Recognition of a DUF6908 domain by a helical minibinder

The surface that the binder covered was made of strands, short loops and one face of a helix. Leucines, isoleucines and a tyrosine gave it nonpolar patches, with acidic side chains on the strands and loops and arginines and histidines on the helix. It belonged to a DUF6908 domain-containing protein from Alistipes, and the sequence used may be just one domain of that protein.

Target sequence: MKSLDRRAAETLRALAAFRKTDIGCPDDPSLAVRFEIAGRTEGYTLLALTHFEPIDGRRLRAPEMHFAYVGRTGRFIPIHYRNDLLEIDSYSVIPATDSLRLRDAALQEVHLRHATRWLHRLGRHLSLLR

Starting binder, 94 residues: MSEIEEIIEEIEKMDFNDLDDPSNLALRLHRLYRKVLKKPPSKEREKKLEQFEKFWKEIKKNAKSIENEGKISEKDEKKLKKQMLKLLKMVFEE

All structures and changes in binding described here came from computation, not experiment. At the start, the binder's second helix ran from the target's helix at H114 and R117, past Y81 and N83, to E53, I55 and D56. Its third helix lay against the target's E87, I88 and S90. Each trial made substitutions in the running best, initially the starting design, and was compared with it.

1. S23A was predicted to weaken binding. The serine, in the binder's second helix, had formed a hydrogen bond with N83 on a target strand. Alanine is nearly as small but has no hydroxyl, so the loss of that bond was the likely cost, although the variant could not be placed on the target reliably enough to confirm it. The starting design was kept.

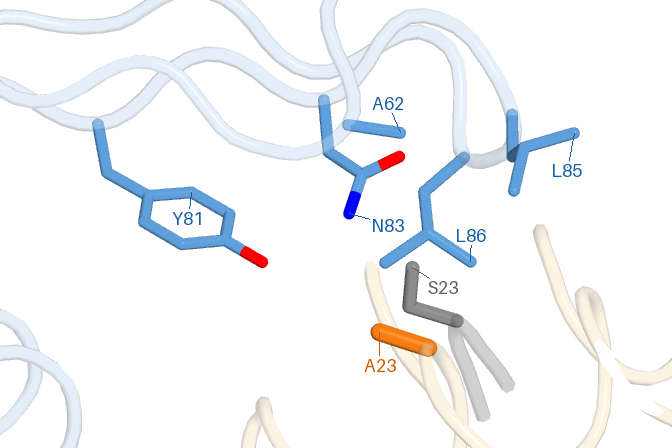
S23A near the target's Y81, N83 and L85, with the old side chain in gray, the new one in orange and target residues in blue. Throughout, dashed lines are the polar contacts of just the one model drawn; the description keeps to bonds found in a majority of the models.

2. H30N+E67V ranked far worse and was discarded. In the binder's second helix, H30 had rested on the target's I55 and hydrogen-bonded to D56, while E67 in the third helix had lain against the target's I88 and S90. Both replacements were smaller and may have fallen short of these partners. With no dependable model of the complex, neither could be singled out.

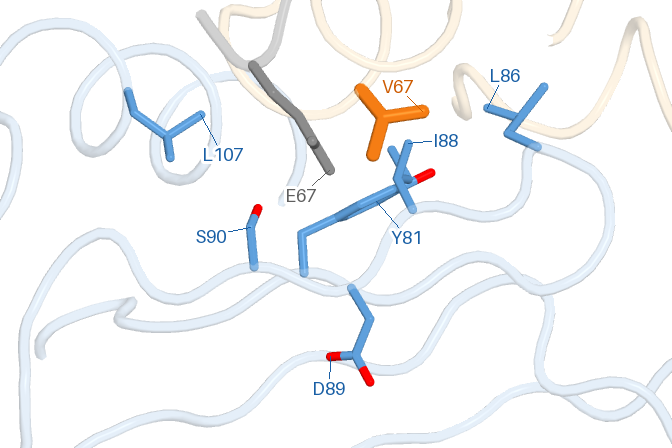
E67V among the target's I88, S90 and L107.

3. With D18Q+K64R, the modelled interaction became much weaker. D18, in the loop before the binder's second helix, had formed a salt bridge with the target's R117, whereas K64 in the third helix had only grazed the target's E87. Neutral glutamine cannot pair charges with arginine, which made position 18 the likelier cause. The binding arrangement was uncertain, however, and the substitutions were not separated. Neither was retained.

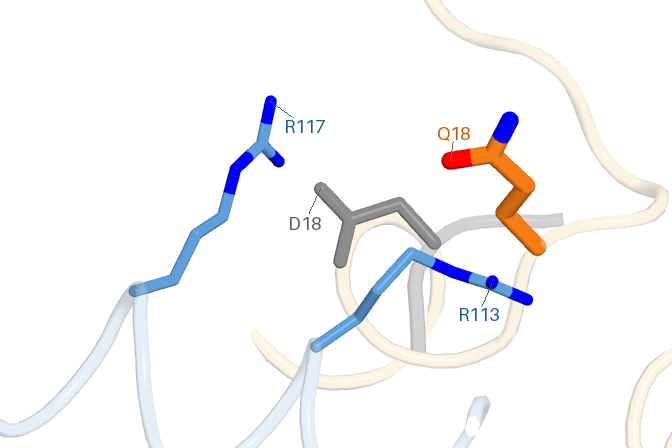
D18Q beside the target's R113 and R117.

4. A63E+E67S was predicted to weaken binding greatly, leaving the starting design in place. Both positions, a turn apart in the binder's third helix, had touched the target's I88. Glutamate at 63 would bring bulk and charge to a nonpolar contact, and serine at 67 would shorten the reach toward I88 and S90. Either could have done harm, but no trustworthy placement emerged to show how.

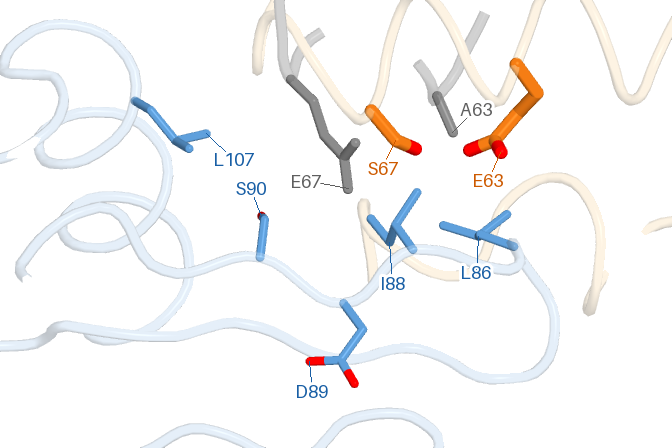
A63E+E67S near the target's L86, I88 and S90.

5. D20Q+K60R ranked better and became the running best. At position 20, early in the binder's second helix, aspartate had touched the target's H114 and formed a salt bridge with R117; glutamine gave these up and merely brushed the target's P63 and Y81. In the third helix, R60 preserved the lysine's salt bridge with the target's E87 and also lay against L86, plausibly helped by its longer side chain and flat guanidinium group. Elsewhere, the binder's L19 reached the target's L86, and E67 gained a hydrogen bond to the target's S90 and contact with L107. The improvement belonged to the pair.

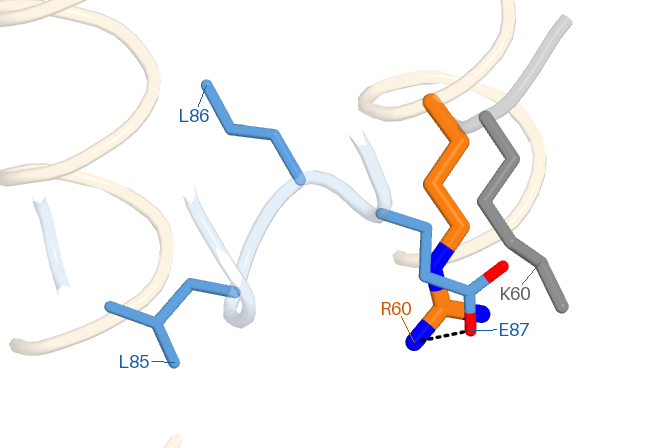
K60R beside the target's L85, L86 and E87.

6. Binding was predicted to be much weaker with D15Y+I66K, which was rejected. Binder loop position 15 had no lasting target contact before or after. I66, in the third helix, had lightly touched the target's V110 and R113, and lysine lost even that, perhaps because a positive charge suited neither neighbor. The binder shifted, gaining contacts from D21 to the target's R117 and from A26 to L85 and L86. It lost the D18 salt bridge, the N17 backbone bond to the target's R113 and the contact of L19 with the target's Y81.

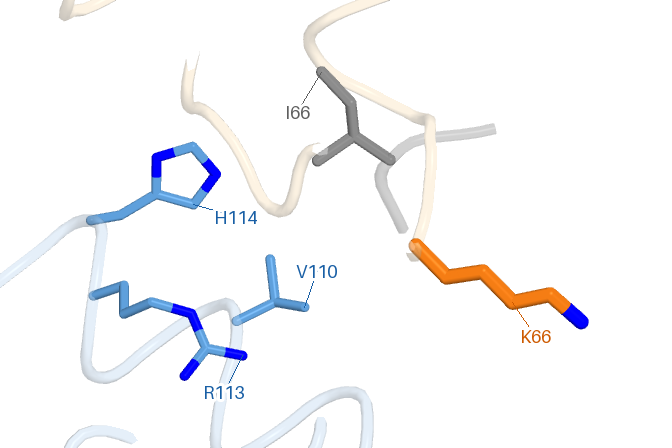
I66K near the target's V110, R113 and H114.

7. D18T alone ranked far worse. In the running best, this binder loop aspartate had both a salt bridge with the target's R117 and a hydrogen bond to H114. Threonine still touched R117 and hydrogen-bonded to it, but lacked the charge and lost the bond to H114. A neutral polar contact was apparently a poor replacement for the carboxylate, and D18 stayed.

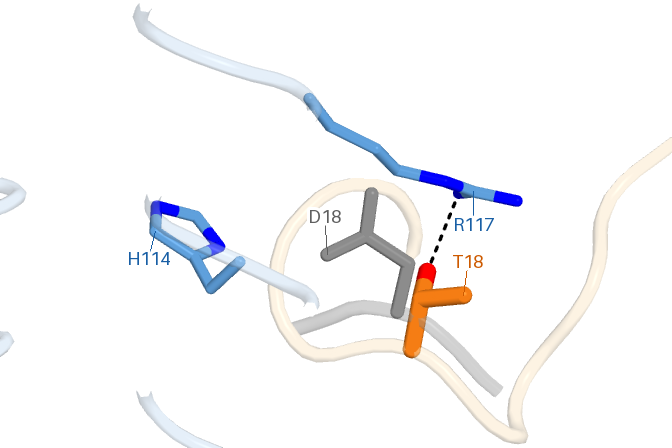
D18T beside the target's H114 and R117.

8. The modelled interaction weakened sharply with D18N+R60L, and the pair was dropped. In the binder's loop, asparagine, although shaped like aspartate, kept only simple contact with the target's R117, without the salt bridge or the bond to H114. In the third helix, leucine still lay against the target's L86 and E87 but could not pair with the acid. Contact thus survived at both sites while charge pairing disappeared, a plausible reason for the decline.

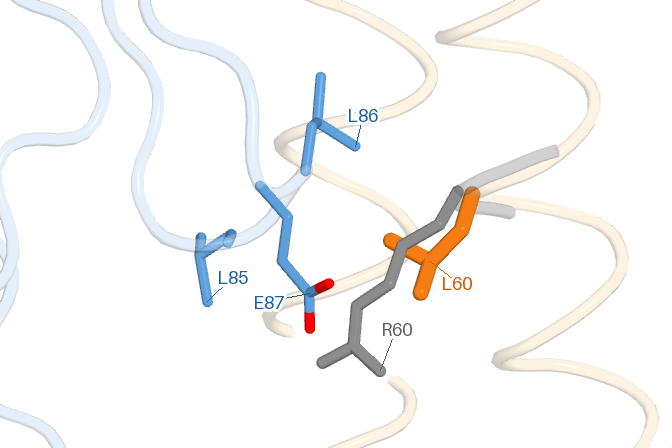
R60L beside the target's L85, L86 and E87.

9. L19I+G70Q ranked far worse and was set aside. L19, at the start of the binder's second helix, had nestled among the target's Y81, L86, I88 and H114. Isoleucine, which branches closer to the backbone, kept none of this and made only a backbone hydrogen bond to R117. G70, in a binder loop, had bonded through its backbone to the target's R113, while glutamine there had no persistent contact. The binder moved, finding new contacts with the target's Y81 and L85 but losing the N17 bond to R113. Either change in shape could have displaced it.

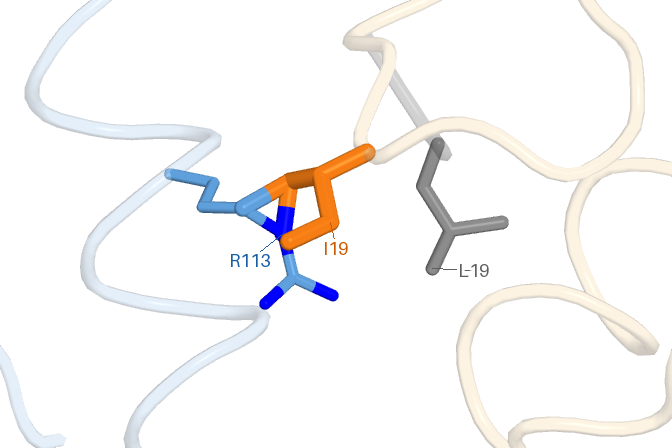
L19I, with the target's R113 drawn.

10. R34N+R60M was predicted to weaken binding substantially, so the running best stood. In the binder's second helix, position 34 exchanged a salt bridge with the target's D56 for a hydrogen bond. In the third, methionine maintained contact with the target's L86 and E87 but, like leucine before it, lost the salt bridge. A new salt bridge from the binder's R31 to the target's E53 did not compensate. The repeated pattern suggested a need for positive charge at 60, though that position was never changed alone.

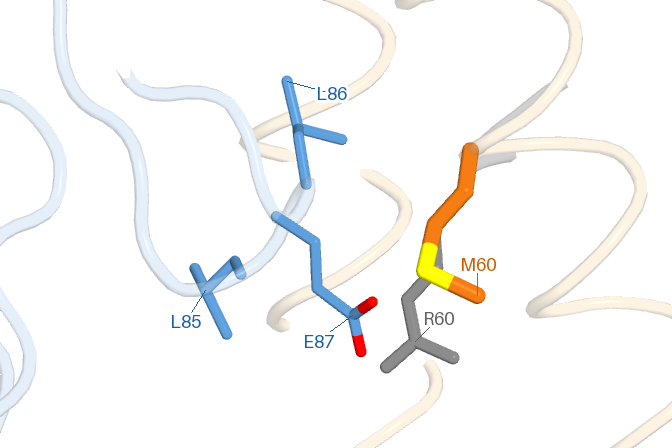
R60M beside the target's L85, L86 and E87.

11. N17H was predicted to strengthen binding and was carried forward. This binder loop residue hydrogen-bonded to the target's R113 through its backbone both before and after, and the only added contact was between the binder's L27 and the target's L85. Histidine may have subtly altered how the loop sat, but the contacts offered no direct explanation.

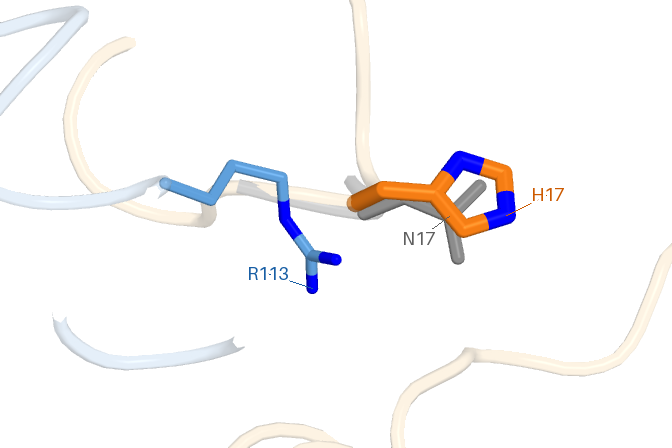
N17H beside the target's R113.

12. M84R ranked far worse and was not adopted. Neither side chain, in the binder's fourth helix, made a sustained contact with the target, although a hydrogen bond from the binder's R60 to the backbone of the target's L85 disappeared. That small change hardly explained the result. Replacing a nonpolar residue with a charged one may have disturbed the binder's own fold.

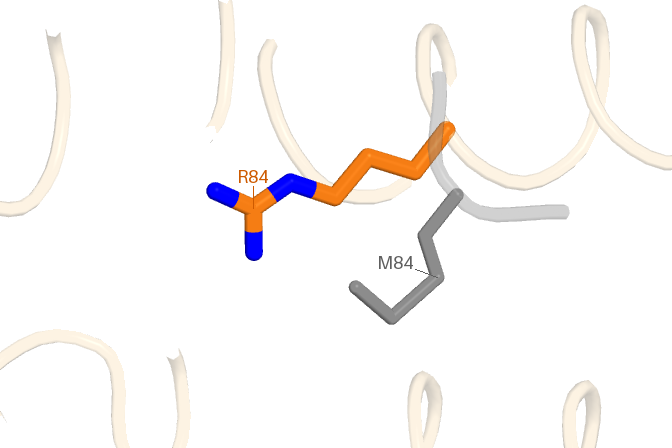
M84R in the binder, with no target residue near enough to be drawn.

13. H17Q+E67L made the modelled interaction much weaker and was discarded. In the binder's loop, glutamine only skimmed the target's R113, losing the backbone bond. In the third helix, leucine kept contact with the target's I88 but lost L107 and the hydrogen bond to S90, which its side chain cannot form. The R60 bond to the target's L85 also went. New contacts from the binder's L19 and H30 to the target's H114 and L85, respectively, did not appear to offset these losses.

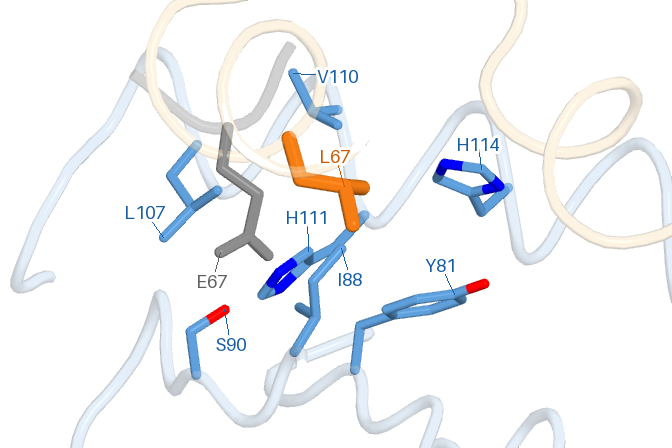
E67L among the target's I88, S90 and L107.

14. R31W+I59L left predicted binding about the same, and the running best was unchanged. In the binder's second helix, R31 had formed a salt bridge with the target's E53 and a hydrogen bond to the backbone of P54; tryptophan made no regular contact. In the third helix, leucine touched the target's L86 just as isoleucine had. Unless the two effects cancelled, the bonds of R31 contributed little.

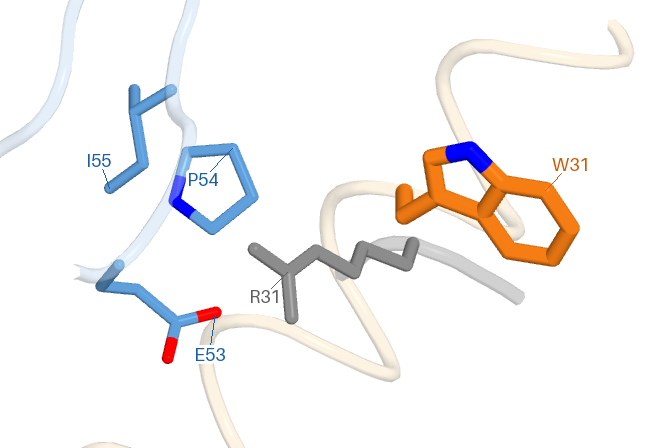
R31W near the target's E53, P54 and I55.

15. K64E ranked about the same and was not taken up. The lysine, in the binder's third helix, had only fleeting contact with the target's E87 and I88, and glutamate had none that lasted. Tolerance of a charge reversal suggested a peripheral position. The bond from the binder's R60 to the target's L85 backbone was lost here too, making it an unlikely cause of the earlier declines.

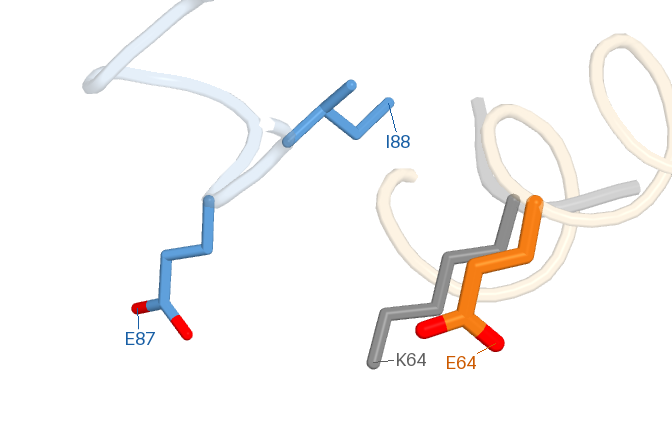
K64E near the target's E87 and I88.

16. With I4E+R34S, the modelled interaction grew stronger, giving a new running best. Position 4, in the binder's first helix, made no stable target contact either way. In the second helix, serine replaced the arginine's salt bridge to the target's D56 with a hydrogen bond, and the R60 bond to the target's L85 again vanished. These contacts did not explain the gain or divide the credit. They did suggest that the D56 salt bridge was dispensable, pointing further toward R60M as the problem in trial 10.

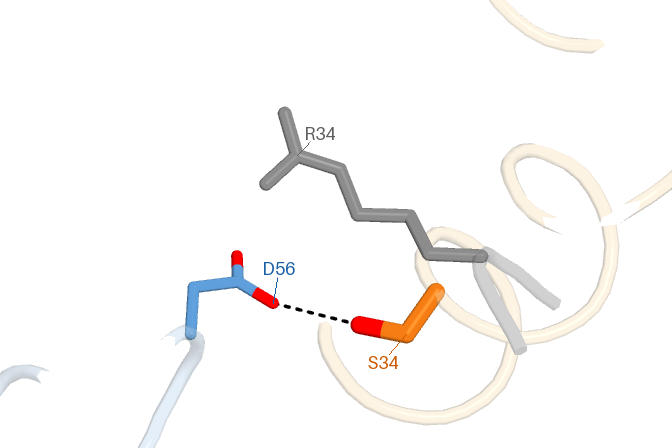
R34S beside the target's D56.

17. E67Y was predicted to weaken binding greatly and was rejected. From the binder's third helix, tyrosine touched the target's I88, S90 and L107, but did not reproduce the glutamate's hydrogen bond to S90. Since no other residue changed, this was the clearest sign that covering the patch was insufficient. Glutamate probably suited it by combining a flexible nonpolar stem with a carboxylate tip within reach of the serine.

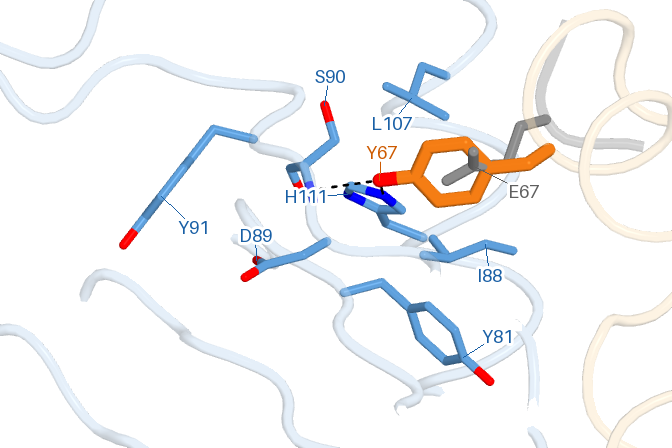
E67Y among the target's Y81, I88, S90 and L107.

The overall best was the design from trial 16, which carried I4E+N17H+D20Q+R34S+K60R and ranked far better than the start. Its interface was modelled with confidence. In it, the binder's Q20 lay against the target's H114 and R117, with a backbone hydrogen bond to H114, and the binder's D21 formed a second salt bridge with R117.

Final binder: MSEEEEIIEEIEKMDFHDLQDPSNLALRLHRLYSKVLKKPPSKEREKKLEQFEKFWKEIRKNAKSIENEGKISEKDEKKLKKQMLKLLKMVFEE

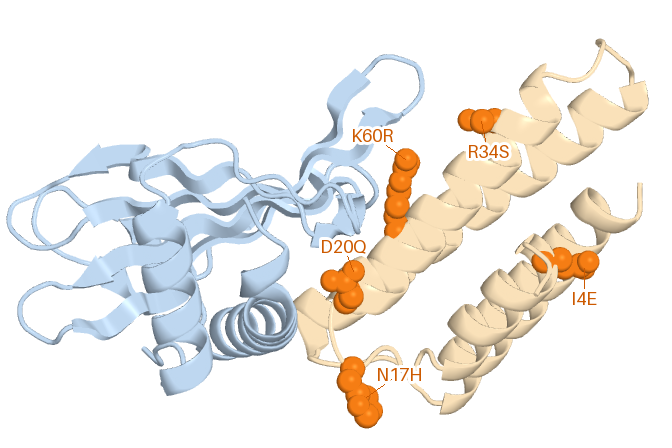
The whole final complex, with the target in pale blue, the binder in pale orange and side chains that differ from the start as orange spheres.

The predictions favored a binder with aspartate at 18 facing the target's R117, serine at 23 bonding to N83, and glutamate at 67 lying across I88 and bonding to S90. They also favored histidine at 17 and, on evidence from paired substitutions, arginine at 60 against the target's L86 and E87. The best design met the target's nonpolar patches with L19, P22, A26, L27, H30 and A63, and bonded to R113 through the backbones of H17 and G70, though the separate worth of these contacts was not established. Binder positions 31, 34 and 64 appeared more permissive. The changes to avoid, by these predictions, were removing the charge at 18 or 60, losing the hydroxyl at 23, replacing the glutamate at 67 with a shorter, nonpolar or aromatic residue, and putting arginine at 84, even though that position lay away from the target.